The target is ORC1-type DNA replication protein 3 from Halobacterium salinarum, possibly just one domain of it. Its site combines a helical surface with neighbouring strands and loops rich in lysine and arginine.

Target sequence: MVKGTPLSGKSLLFALTRLDRNNPEKEWFRTSEIHEVYQTVARDVEVEPKGYNRALELLNKHVTTGVLESKKKERGDQGKFRSYSLQGDVESTRTGLINSTPELQTLMGW

Starting 88-residue minibinder: MEEIRKEKERLEKILNEVFAIAGRHVKKLKGLAREAMEIGTEEAEEILKELKAEARSGRKIFVGIASAIGRRLDLLQEELEELEEEAQ

All structures and outcomes here came from comparing computer predictions, and none was measured. Residues belong to the binder unless labelled as the target's.

## Design 1

This combined p.Lys8Val, p.Ser67His, p.Arg71Glu and p.Leu73Ile. Lys8 and Ser67 had hydrogen-bonded to target Asn53 and Glu36 respectively, Arg71 had grazed target Arg30, and Leu73 had rested on target Tyr52. Set against the starting parent, the variant was a far weaker predicted binder. Glu71 gained salt bridges, while Val8 lost the hydrogen bond and Phe19 lost some contacts. No single substitution could be blamed.

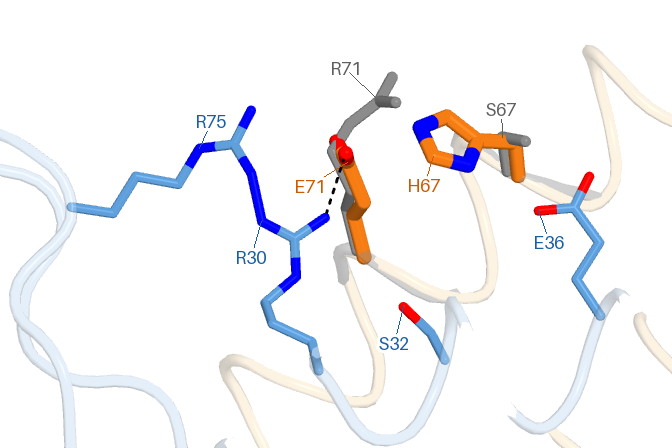
p.Arg71Glu and p.Ser67His, with old side chains gray, new ones orange, and target Arg30, Ser32, Glu36 and Arg75 blue. In every panel, a dashed line is a polar contact in that particular model; the description keeps to bonds found in a majority of the models.

## Design 2

Next came p.Lys8Thr, p.Asn16His, p.Asp74Trp and p.Glu81Ser. Asp74 had bonded to target Arg30, Ser32 and Tyr52, and Glu81 to target Arg82. The modelled complex seemed far more loosely bound. No reliable placement emerged, plausibly because bulky tryptophan could not replace aspartate's polar network, though the other substitutions may have contributed.

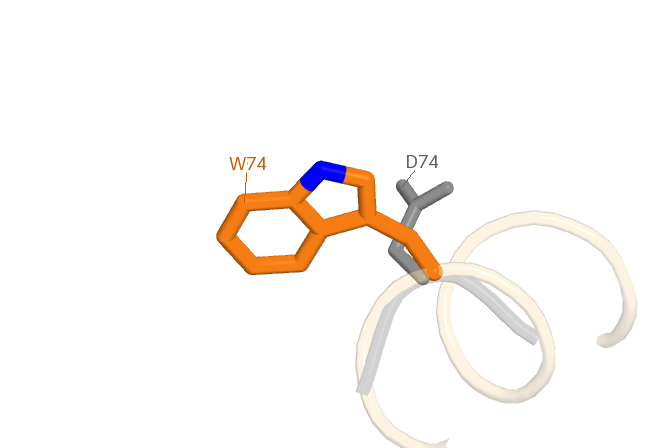
p.Asp74Trp, with the old binder overlaid on the new pose.

## Design 3

In helix 2, p.Glu78Tyr replaced a salt-bridge partner of target Lys72. With it in place, the binder outperformed the parent in prediction and became the new parent. Tyr78 lay across target Lys72, Glu74, Lys80 and Phe81, hydrogen-bonding to that glutamate, while binder Glu82 took up the salt bridge. Broader packing probably helped in this background.

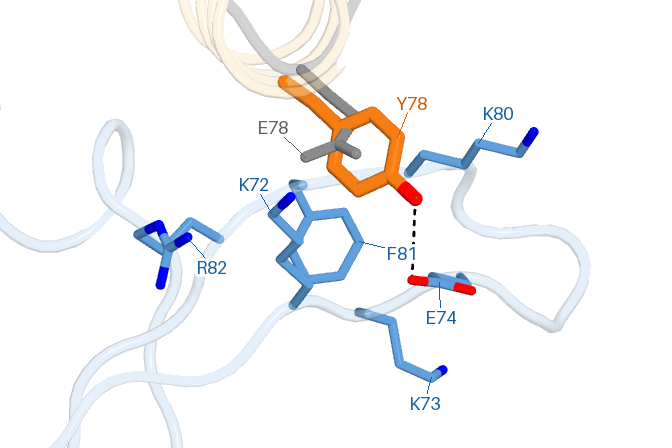
p.Glu78Tyr beside target Lys72, Glu74, Lys80 and Phe81.

## Design 4

Here p.Gly23Gln, p.Arg71Lys, p.Leu73Phe and p.Tyr78Met altered residues facing target Arg43, Arg30, Tyr52 and Lys72 respectively. Carrying them, the binder was predicted to bind far worse than the parent. All four made contact, but Lys8 and Glu12 lost their hydrogen bonds to target Asn53, suggesting that helix 1 had shifted.

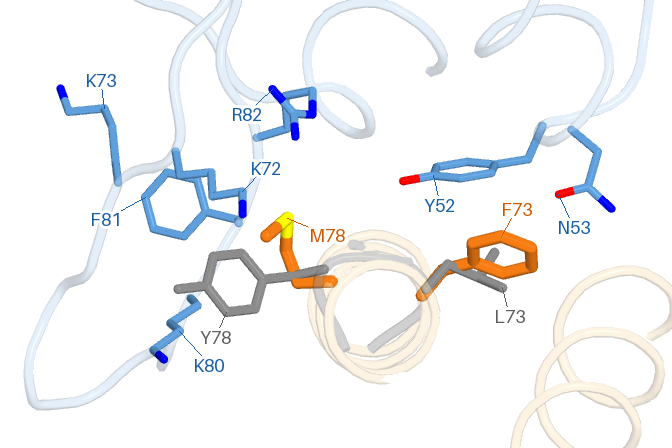
p.Tyr78Met and p.Leu73Phe with target Tyr52, Lys72 and Phe81.

## Design 5

The substitution p.Leu73Met changed a residue lying against target Tyr52. Relative to the parent, it did not appreciably alter the predicted association. Methionine kept the contact, so either greasy side chain seemed adequate.

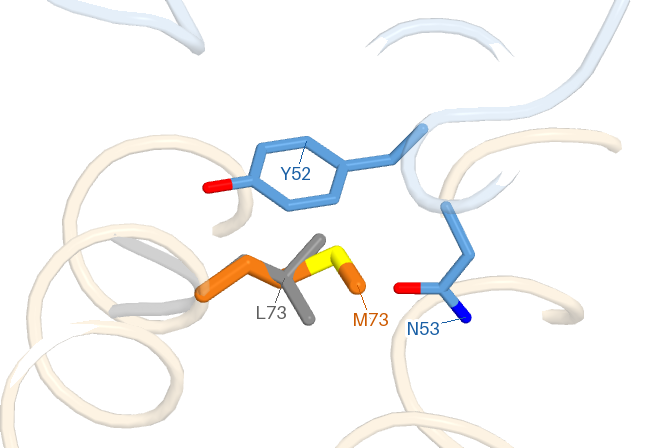
p.Leu73Met near target Tyr52 and Asn53.

## Design 6

In helix 1, p.Lys8Ile replaced a hydrogen-bond donor to target Asn53. The complex was expected to form about as readily as the parent's. Ile8 only brushed that asparagine, suggesting the bond was dispensable. The parent stayed.

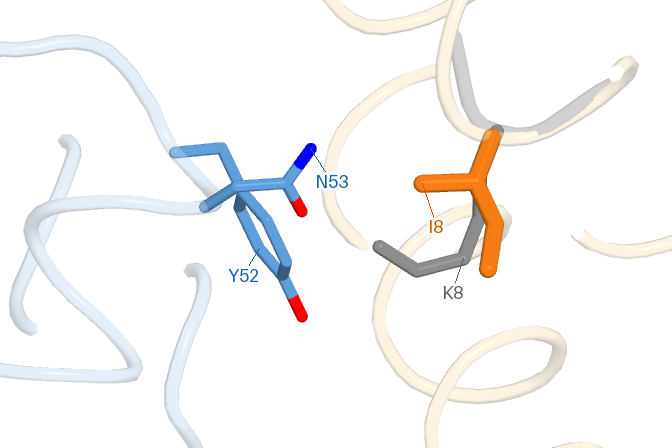
p.Lys8Ile near target Tyr52 and Asn53.

## Design 7

This joined p.Lys8Ile with p.Val26Glu, p.Val63Ser and p.Arg71Lys. Val26 had lacked a steady contact, Val63 had skimmed target Glu36, and Arg71 had leaned on target Arg30. The variant was a stronger predicted binder and became the parent. Hydrogen bonds appeared from Ser63 to target Glu36, Lys71's backbone to target Arg30, and Gln77 to target Asn53. These may have helped together.

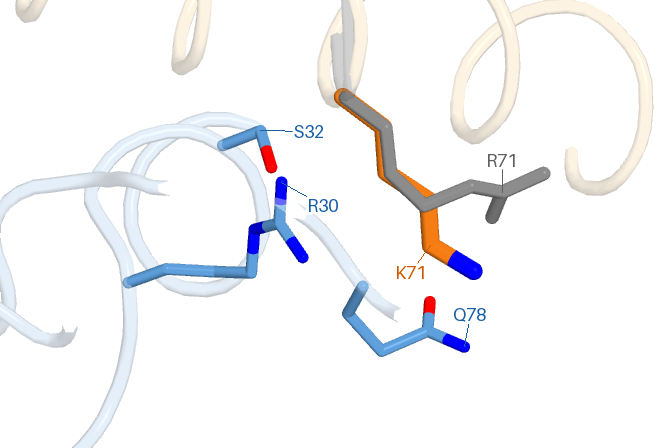
p.Arg71Lys with target Arg30, Ser32 and Gln78.

## Design 8

The substitutions were p.Glu12Asn, p.Ser63Thr, p.Lys71Asp and p.Leu75Glu. Glu12 had hydrogen-bonded to target Tyr52 and Asn53, and Leu75 had touched target Gly79 and Lys80. The modelled complex seemed more loosely bound. Asp71 formed a salt bridge with target Arg30, but lost hydrogen bonds to target Asn53, Glu36 and Glu74 perhaps outweighed it.

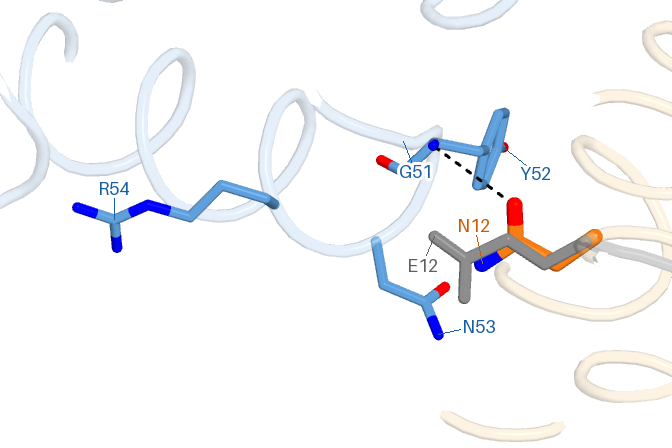
p.Glu12Asn beside target Gly51, Tyr52 and Asn53.

## Design 9

This carried p.Phe19Tyr, p.Gly23Ala, p.Lys71Glu and p.Leu75Asp. Phe19 had covered target His35, Glu36 and Gln39. In prediction, the binder matched the parent, which was retained. Tyr19 covered the same patch, and Asp75 traded loop packing for a salt bridge to target Arg30, so gains and losses may have cancelled.

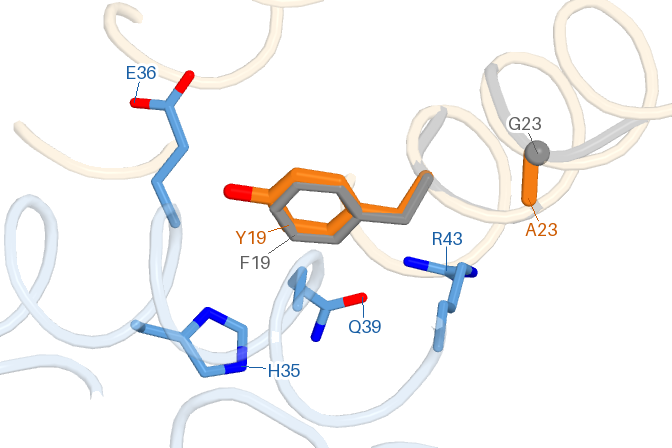
p.Phe19Tyr and p.Gly23Ala with target His35, Glu36, Gln39 and Arg43.

## Design 10

The substitution p.Ile21Val shortened a residue without lasting target contact. The binder was predicted to bind like the parent, which stayed. Valine also sat outside the interface, the likely reason.

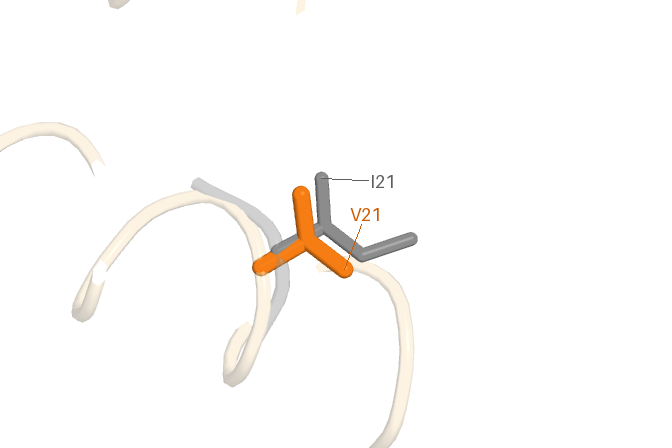
p.Ile21Val in close-up.

## Design 11

The reversion p.Tyr78Glu removed the ring spanning target Lys72 and Glu74. It left the predicted association about the same, and tyrosine was kept. Glu78 restored its salt bridge to target Lys72. Tyrosine's earlier advantage apparently depended on the surrounding sequence.

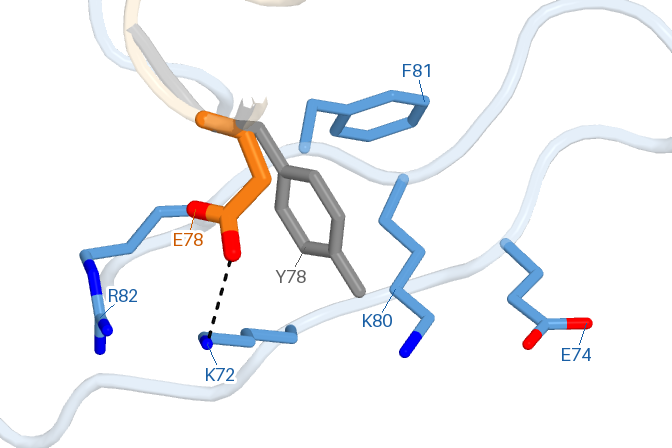
p.Tyr78Glu beside target Lys72, Glu74 and Phe81.

## Design 12

This combined p.Ser63Tyr, p.Ser67Ile, p.Leu73Met and p.Glu81Gln. Both serines had faced target Glu36, and Glu81 had paired with target Arg82. The complex was expected to form less readily. Packing replaced Ser63's hydrogen bond, and Gln81 made a hydrogen bond instead of a salt bridge. Either might suit these charged partners less well.

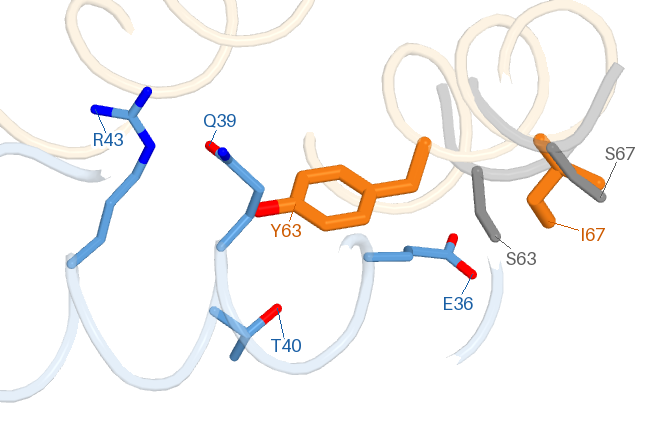
p.Ser63Tyr and p.Ser67Ile near target Glu36 and Gln39.

## Design 13

Here p.Glu12Asn and p.Leu75Glu accompanied p.Gln77Asn and p.Tyr78Glu. Gln77 had reached target Tyr52, Asn53 and Leu56. The variant was an equivalent predicted binder and was not carried forward. Asn77 kept only the leucine contact, but Asn12 bonded to target Asn53, and new salt bridges to target Lys80 and Arg82 may have compensated.

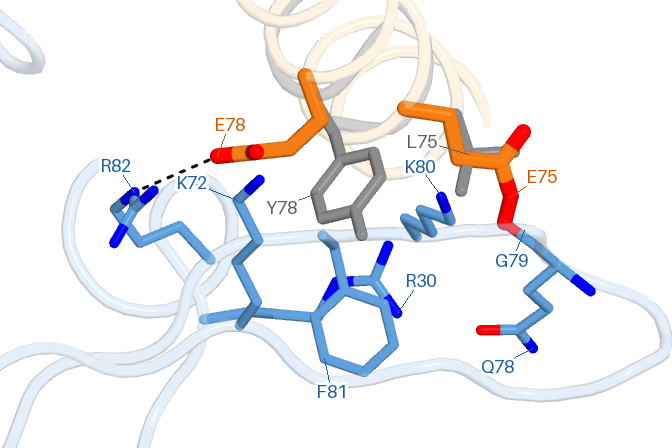
p.Tyr78Glu and p.Leu75Glu with target Gln78, Gly79, Lys80 and Arg82.

## Design 14

Alone, p.Tyr78Met replaced the hydrogen-bond partner of target Glu74. The modelled complex seemed just as tightly bound, and the parent stayed. Methionine lay along target Lys72, Lys80, Phe81 and Arg82, suggesting a ring was optional.

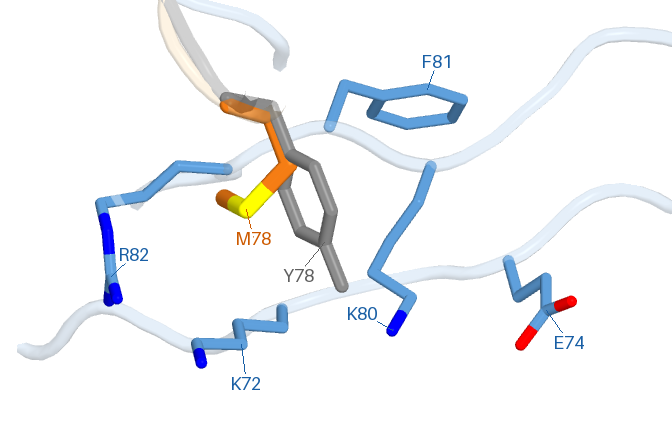
p.Tyr78Met beside target Lys72, Lys80, Phe81 and Arg82.

## Design 15

Next, p.Ile8Lys, p.Phe19Asn, p.Gly23Ala and p.Tyr78Phe changed residues facing target Asn53, His35, Arg43 and Lys72 respectively. The binder matched the parent in prediction without replacing it. Asn19 touched only target Gln39, a loss perhaps offset by Lys8 bonding to target Asn53 and Ala23 meeting target Arg43.

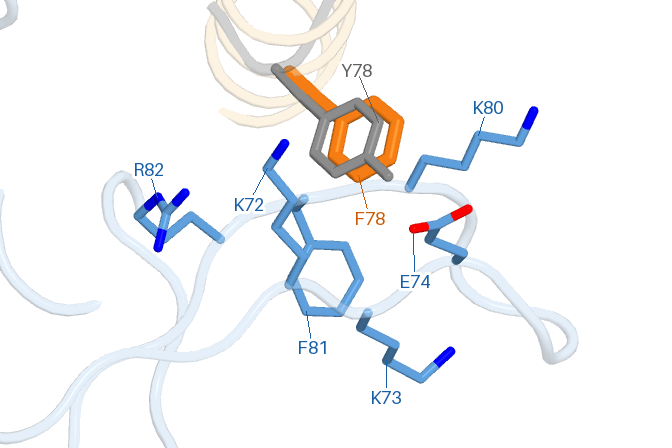
p.Tyr78Phe with target Lys72, Glu74, Lys80 and Phe81.

## Design 16

The substitution p.Ile39Glu put a charge at a helix 1 position without persistent target contact. Carrying it, the binder was predicted to bind better and became the parent. Glu39 made no steady contact either, so the contacts did not explain the gain.

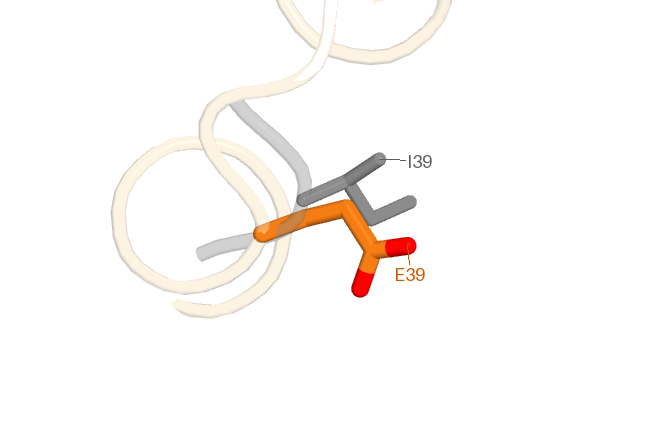
p.Ile39Glu in close-up.

## Design 17

This combined p.Ala20Glu, p.Glu35Ile, p.Gln77Glu and p.Tyr78Glu. Ala20 and Glu35 had made little or no contact, while Gln77 and Tyr78 had hydrogen-bonded to target Asn53 and Glu74. Relative to the parent, the set slightly weakened the predicted association. Both bonds disappeared, and Glu78 replaced Glu82 and Glu85 as the partner of target Lys72, possibly a poor trade.

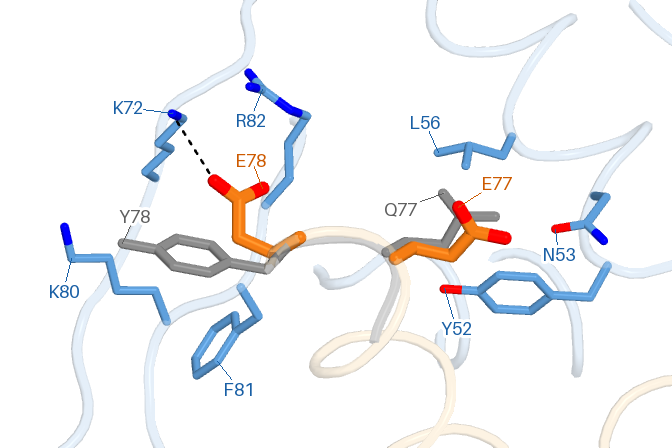
p.Tyr78Glu and p.Gln77Glu near target Tyr52, Asn53, Leu56 and Lys72.

## Design 18

The substitution p.Phe19Leu replaced the ring over target His35, Glu36 and Gln39. The complex was expected to form less readily. Of those three, leucine reached only the glutamine. Reduced coverage was the likely cost, although asparagine had been tolerated here alongside possibly compensating substitutions.

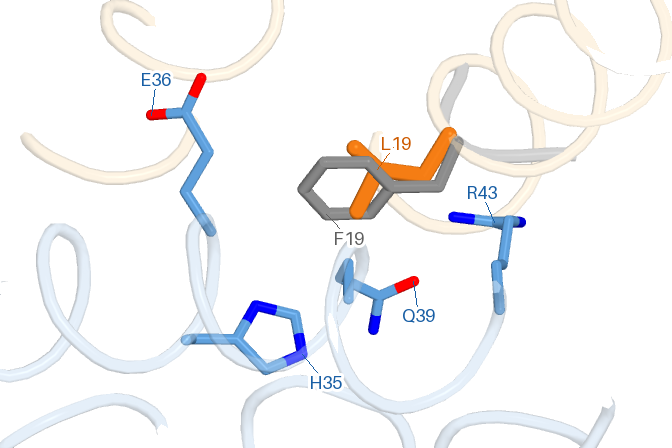
p.Phe19Leu with target His35, Glu36, Gln39 and Arg43.

## What the predictions favored

Design 16 was best overall, with far better predicted binding than the start. It carried p.Lys8Ile, p.Val26Glu, p.Ile39Glu, p.Val63Ser, p.Arg71Lys and p.Glu78Tyr.

Final sequence: MEEIRKEIERLEKILNEVFAIAGRHEKKLKGLAREAMEEGTEEAEEILKELKAEARSGRKIFSGIASAIGKRLDLLQYELEELEEEAQ

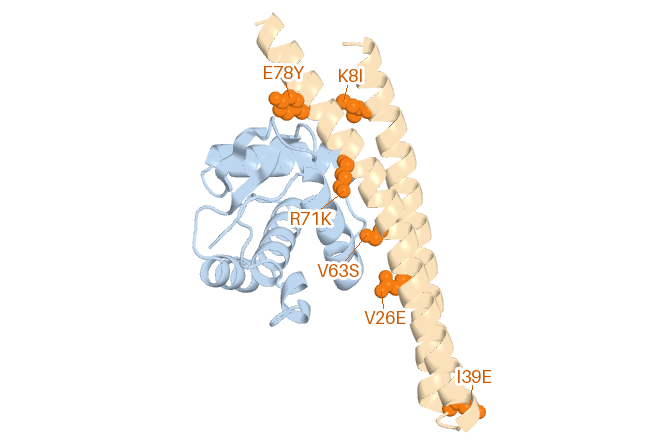
The final complex, with the target pale blue, the binder pale orange and side chains differing from the start as orange spheres.

On helix 1, the predictions favored Glu12 bonding to the target backbone at Tyr52 and Asn53, and an aromatic ring at position 19. Glu39 was also preferred, for reasons unclear.

On helix 2, they favored small, polar Ser63 beside target Glu36, Asp74 linking target Arg30, Ser32 and Tyr52, and Gln77 reaching target Asn53, although none was varied alone. Position 73 accepted leucine or methionine. Position 78 suited tyrosine, with methionine and glutamate comparable in a later background. Acidic residues at 81, 82 and 85 complemented target Arg82 and Lys72.

The predictions disfavored leucine at 19, along with combinations that put bulky rings at 63 or 74 or cost position 12 its hydrogen bonds to target Asn53.